Client: The site on my target, the chemotaxis protein CheY from Rhodobacterales, mixes basic side chains with exposed nonpolar ones. How does a binder satisfy the charges while covering the greasy parts?

Target: MIPTFVVDDVASDRYIARRRLTKNGHFHPIRESADGTEFLERFFATDRPAPDKDTPPELILLDINMPELDGFETIEELKRRRSAADADKQVVALFSSSDNERDQERSQLSGVVEHFFTKPISDAAIEEILETYRARGYL

Starting 88-residue minibinder: KIKFDDIDDDEVYYALMKAYEEQGPEDIDQETEEEIVEMFDLIDDYYDENDIEEFDKENLAKAFKAAAKEYDIVKKFFEFFKDELGLD

Structure prediction before any mutation:
């Protein structure tokens, strides 16, 4: 089961992501945050048990367009706060309301983003995410 | 406003929630979000209990109206979603 964190300030977009991920059946537990600051606080919270070595990398579904701390700023803070040893323990997928070349180039230059999709999350996008996990030997 | 032609249940509930975000009371807080999700779950239950597979406007109207009669959580949102669905 792939642990998942959905980060998006729009309730409808979080809802459809949770619904489609739940119906797929490979994603559990599914956590949600409405902003990047809350996500970072919860993701790095010290009161959670560490995942065991057999747990797949956590999927982070991250909206670009969030108030206060946008998706790219959130990624930069994630990179800053995680240890080098933890760099391969996440799969980051960015979501955008529109498919624009500047955001695609910026996501590629981050060195962290594995997927760039348009909202709302589709079954095809979920299958692309699953292929990443299969290629790493987790499914 | 909402078009229901040729879409599945995921897209219908997505469209309804978006309509509430845009035209309903200001900002969906966490409690309201949970209540709307519970409402959708109860409508799903109506479909399952009655062996309804086609997620068209007529069946959704039936499910929504029936659920609003039995469940206070659905009744709470009925007047807003009634207008969005075009229900009588």
């Amino acid at each position: 089961m792939i642990p998942t964190f959905v980060v998006d300030d729009v309730a409808s977009d979080r809802y459809i992501a949770r619904r489609r991920l739940t119906k797929n059946g490979h994603f559990h537990p599914i956590r949600e945050s409405a902003d990047g600051t809350e996500f970072l606080e919860r993701f790095f919270a010290t009161d959670r048990p560490a995942p065991d070595k057999d747990t797949p990398p956590e999927l982070i579904l991250l909206d670009i367009n969030m108030p206060e701390l946008d998706g790219f700023e959130t990624i930069e803070e994630l990179k800053r706060r995680r240890s080098a040893a933890d760099a391969d323990k996440q799969v980051v997928a960015l979501f955008s309301s529109s498919d624009n070349e500047r955001d695609q180039e910026r996501s590629q230059l981050s060195g962290v983003v594995e997927h760039f999709f348009t909202k709302p999350i589709s079954d095809a996008a979920i299958e692309e995410i699953l292929e990443t996990y299969r290629a790493r030997g987790y499914l | 406003k909402i078009k229901f032609d040729d879409i599945d249940d995921d897209e219908v509930y997505y469209a309804l929630m978006k309509a509430y975000e845009e035209q309903g009371p200001e900002d969906i807080d966490q409690e309201t979000e949970e209540e709307i999700v519970e409402m959708f779950d109860l409508i799903d239950d109506y479909y399952d209990e009655n062996d309804i597979e086609e997620f068209d406007k007529e069946n959704l109207a039936k499910a929504f109206k029936a659920a609003a009669k039995e469940y206070d959580i659905v009744k709470k949102f009925f007047e807003f979603f009634k207008d969005e669905l075009g229900l009588d």

Consultant: This one sets acids against the target's R19, R20 and K23, and lays its first two helices around the target's Y15. All the structures and binding effects we discuss are computed, not measured. Each mutant is compared with the reference, the best design so far.

Client: The binder's M17, in helix 1, packs against the target's A11, S12 and Y15, while K18 grazes S12. How is binding affected by M17T+K18P?

Consultant: Very negatively, in the prediction, with no reliable pose left. Threonine may be too short to fill the space, and proline may disrupt the helix.

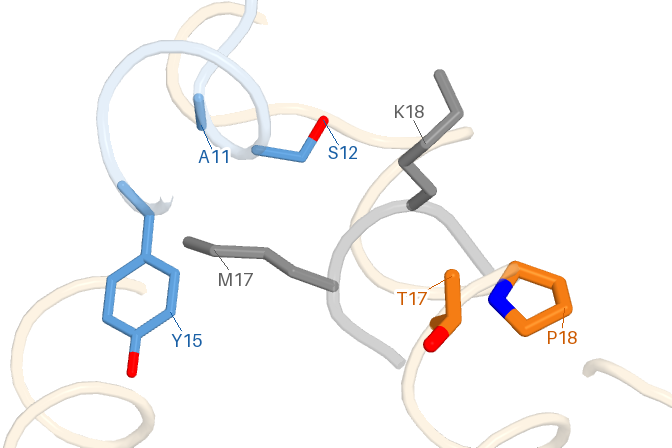
M17T+K18P overlaid on the reference pose near target A11, S12 and Y15, with old side chains gray, new ones orange and target residues blue. Throughout, dashed lines are the polar contacts of just the one model drawn; the text follows the consensus of the predictions, so the two can differ.

Client: The binder's E21, also in helix 1, hydrogen-bonds to the target's S12 and to the backbone of A11 and S12. What's the verdict on K18H+E21M?

Consultant: Unfavorable: much weaker predicted binding, and no dependable placement. Methionine cannot replace the carboxylate's hydrogen bonds, though H18 may contribute too.

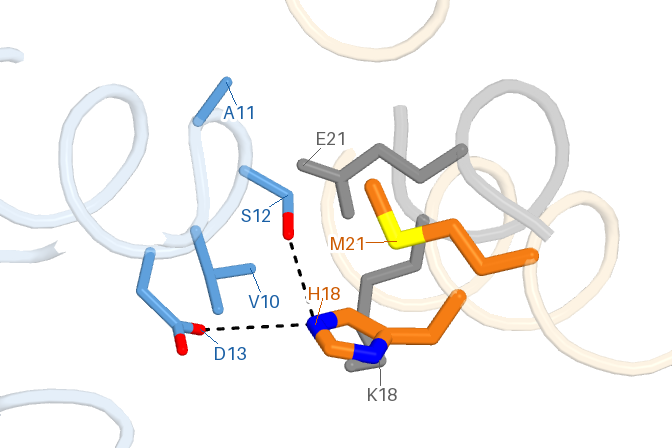
K18H+E21M near target V10, A11, S12 and D13.

Client: In helix 2, the binder's V37 rests against the target's Y15. Does E21H+V37F weaken or strengthen the association?

Consultant: It greatly weakens the modelled association, leaving the pose uncertain. Histidine probably cannot mimic the carboxylate, and phenylalanine may crowd Y15.

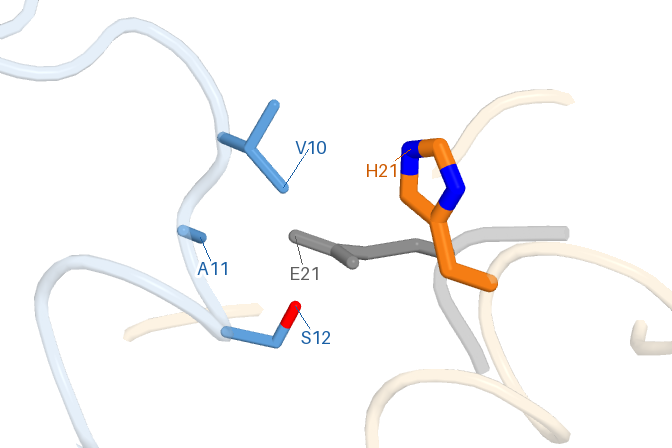
E21H near target V10, A11 and S12.

Client: The binder's E11 forms a salt bridge with the target's R20, and its Y13 lies against Y15 and R19. How does E11Q+Y13I affect binding?

Consultant: It doesn't really, by prediction, so the reference stays. Q11 only brushes I16 and R20, while I13 still covers Y15. The binder's D9 loses its bridges and D10 its bridge to R20, but new interactions may compensate: binder D8 with target K23, D10 with Y15, and K18 with D13.

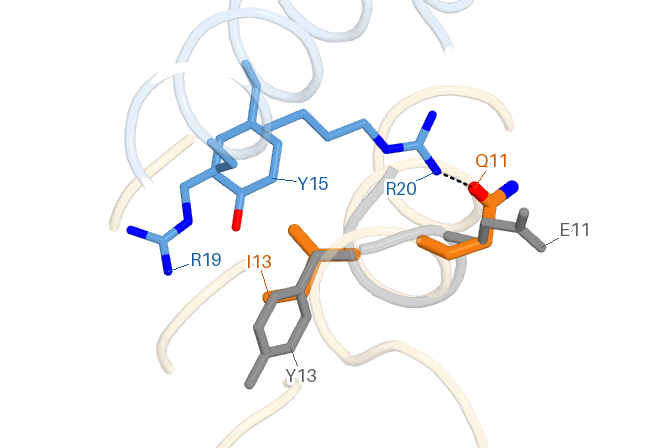
E11Q+Y13I near target Y15, R19 and R20.

Client: The binder's D10 bridges to the target's R19, R20 and K23. What's the verdict on D10Q+E21D, which also changes the partner of A11 and S12?

Consultant: Unfavorable: predicted binding falls sharply, with no trustworthy pose. Glutamine removes a central charge, and aspartate may not reach the target backbone. Either could be responsible.

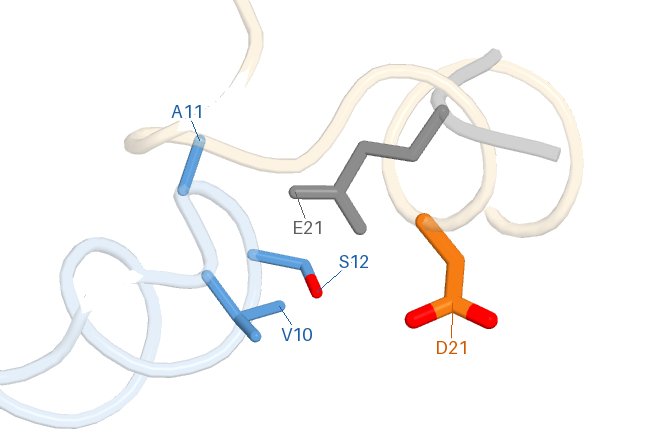
E21D overlaid on the reference pose near target V10, A11 and S12.

Client: The binder's T32 in helix 2 and F81 in helix 4 make no lasting target contact. Does T32V+F81Y weaken or strengthen the association?

Consultant: It strengthens the predicted association, and this mutant becomes the reference. Neither new residue engages the target, so contacts don't explain the gain.

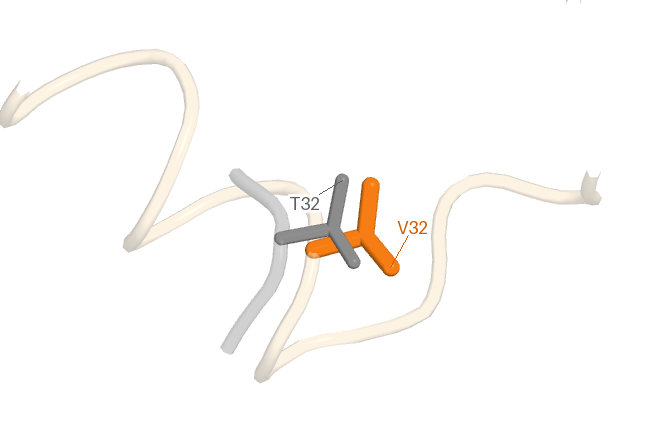
T32V, with no target residue close enough to draw.

Client: The binder's D9 bridges to the target's R19 and K23, while D83 in helix 4 has no steady partner there. How is binding affected by D9K+D83K?

Consultant: Negatively, in the model. K9 merely skims R19, and the binder's D10 loses its R20 bridge and its packing against I16. A positive charge facing the basic patch is the likely problem.

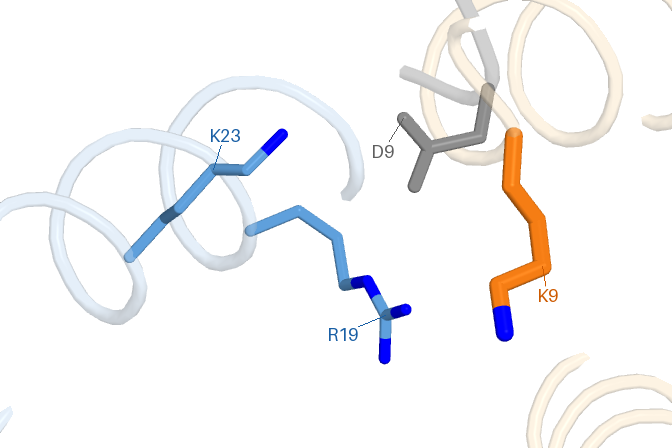
D9K near target R19 and K23.

Client: And the verdict on D6G+D9K, pairing that charge reversal with a binder loop position that has no steady target contact?

Consultant: Unfavorable: weaker predicted binding. K9 again hardly meets R19, and D10 loses its hold on I16 and R20. Similar losses with different partners point toward D9K.

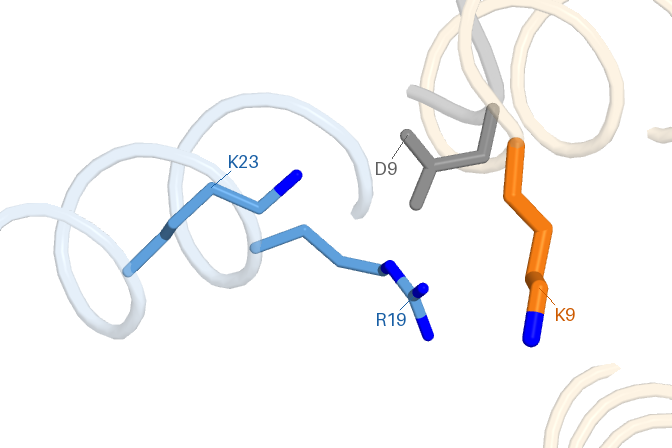
D9K beside target R19 and K23.

Client: The binder's M17 covers the target's A11, S12 and Y15, and its loop residue I28 just reaches A11. Does M17F+I28F weaken or strengthen the association?

Consultant: It does neither, as predicted, and isn't kept. F17 covers the same residues and F28 packs against A11, but the binder's E21 loses its packing against S12, possibly offsetting any gain.

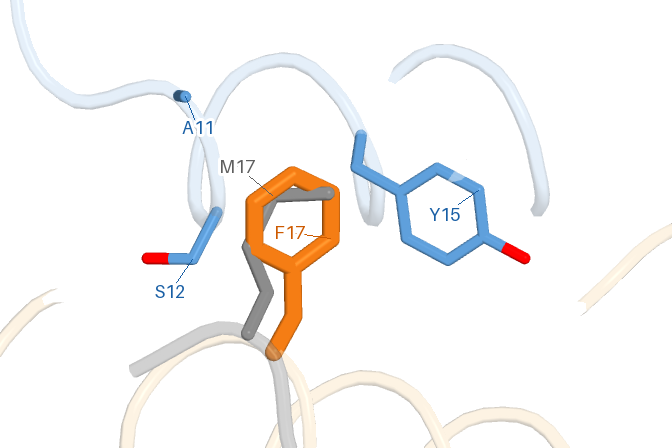
M17F near target A11, S12 and Y15.

Client: How is binding affected by Y13F+E21L, at the binder residues that lean on Y15 and R19 and hydrogen-bond to A11 and S12?

Consultant: Very negatively, according to the prediction, which finds no convincing pose. Position 13 tolerated isoleucine alongside E11Q, so I suspect leucine, whose side chain cannot accept hydrogen bonds.

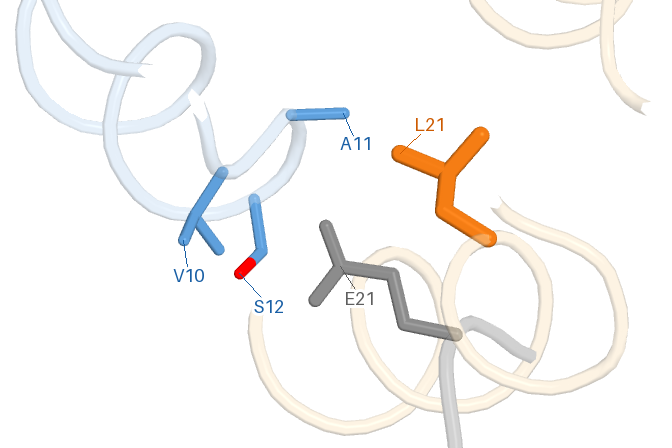
E21L overlaid on the reference pose near target V10, A11 and S12.

Client: The binder's Y14 packs against the target's S12, D13, I16 and P120 and hydrogen-bonds to D13. What's the verdict on D10S+Y14F, which also alters the acid amid the basic patch?

Consultant: Unfavorable: far weaker computed binding, without a settled pose. Serine gives up the charge and phenylalanine the hydroxyl, and the two losses can't be separated.

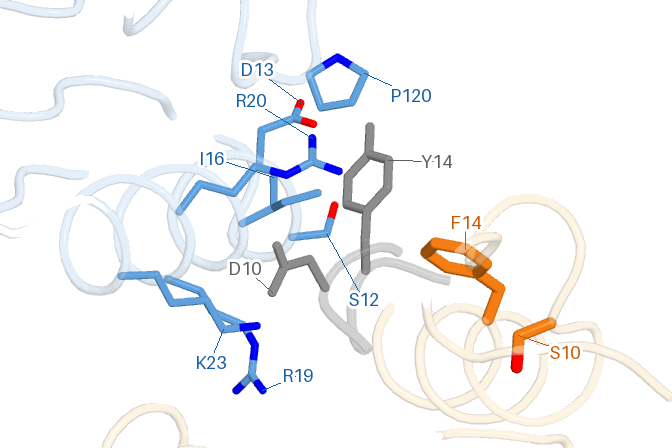
D10S+Y14F overlaid on the reference pose near target S12, D13, I16, R19, R20, K23 and P120.

Client: Does E11F+V37A, replacing the binder's partners for R20 and Y15, weaken or strengthen the association?

Consultant: It weakens the predicted association severely, and no pose is credible. Losing E11's charge was tolerated before, so phenylalanine's bulk or alanine's poorer coverage of Y15 seems a likelier cause.

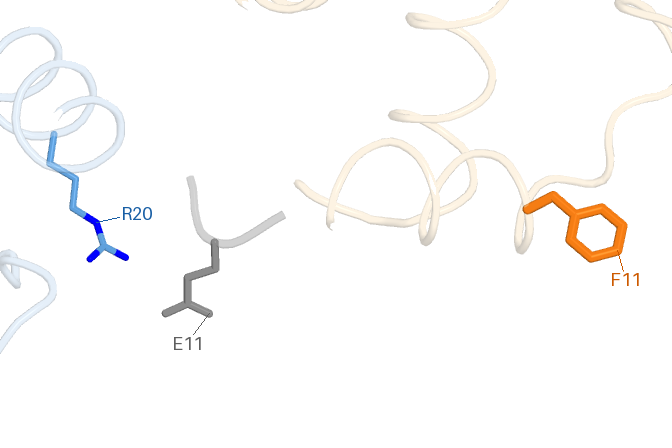
E11F overlaid on the reference pose near target R20.

Client: How is binding affected by M17F+D83K, combining the binder position over A11, S12 and Y15 with the noncontacting one in helix 4?

Consultant: Positively, in the prediction, making this the new reference. F17 keeps methionine's partners, K83 makes no steady contact, and the binder's D10 stops packing against I16. The ring may fit better, but neither substitution appears alone, and each occurred earlier in a mutant that brought no gain.

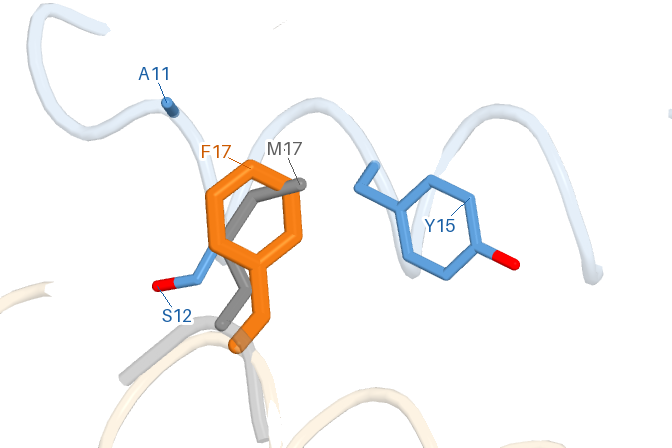
M17F beside target A11, S12 and Y15.

Client: The binder's Q30 in helix 2 and E70 in helix 3 have no stable target partners. What's the verdict on Q30K+E70K?

Consultant: Indifferent: no real change in predicted binding, so the reference stands. Neither lysine engages the target, which probably explains why their charge is tolerated.

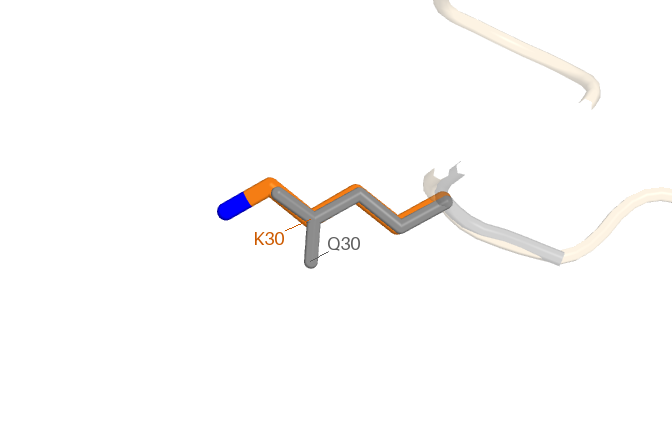
Q30K, with no target residue near enough to show.

Client: The binder's E35, in helix 2, also lacks steady target contact. Does Q30K+E35Q weaken or strengthen the association?

Consultant: Neither, in the model, and it isn't adopted. Both new side chains stay out of the interface.

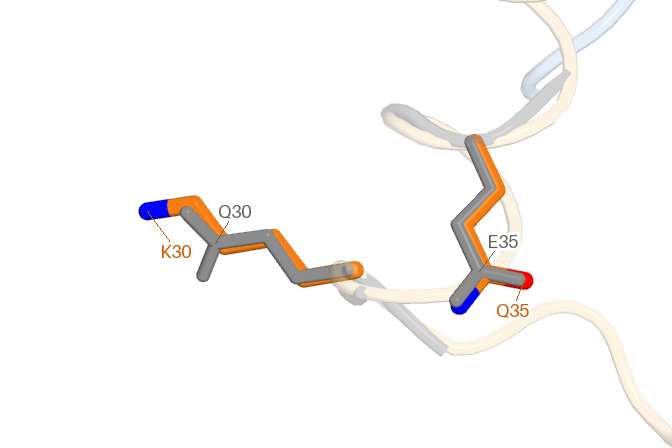
Q30K+E35Q, with no target residue close enough to draw.

Client: How is binding affected by E11T+E34K, changing the binder's bridge to R20 and a noncontacting helix 2 position?

Consultant: It isn't really, by prediction, so the reference holds. T11 hydrogen-bonds to the target's R20, K34 finds no steady partner, and the binder's K18 now packs against S12. A neutral polar residue apparently suffices at 11.

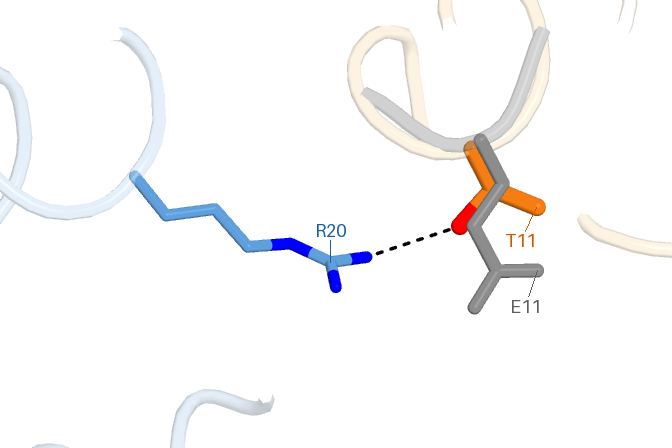
E11T near target R20.

Client: Which design comes out best?

Consultant: The one carrying M17F+T32V+F81Y+D83K. Its predicted binding is far better than the starting design's, with a confidently modelled interface, although only F17 among the new residues contacts the target steadily.

Final sequence: KIKFDDIDDDEVYYALFKAYEEQGPEDIDQEVEEEIVEMFDLIDDYYDENDIEEFDKENLAKAFKAAAKEYDIVKKFFEFYKKELGLD

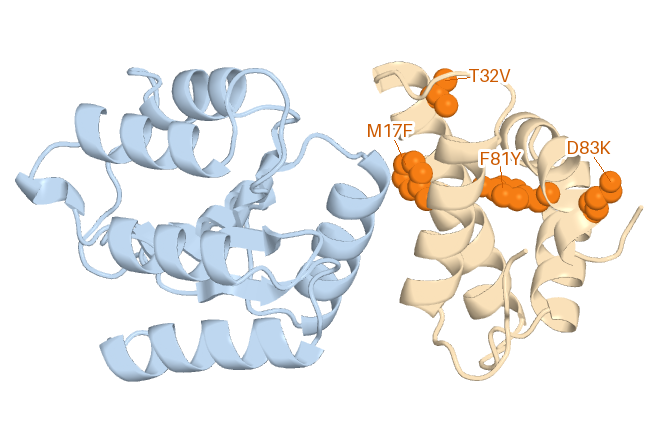
The final complex, with the target pale blue, the binder pale orange and side chains differing from the start as orange spheres.

Client: So what does this target want from a binder?

Consultant: The predictions favor acids at binder positions 9 and 10, facing the target's R19, R20 and K23, supported in the final model by D8, E11 and D44. They favor glutamate at 21 for hydrogen bonds to A11 and S12, and retaining Y14 against the target's D13, I16 and P120. The target's Y15 suits a nonpolar surround, supplied by binder Y13, F17, V37 and F40. There is some latitude: glutamine or threonine at 11, isoleucine at 13, and methionine at 17.

They argue against lysine at 9, neutralizing D10 or replacing E21, and suggest caution with proline in helix 1 or resizing V37. Because all substitutions came in pairs, these are inferences, best supported at 9, 10 and 21, where the predicted losses recur.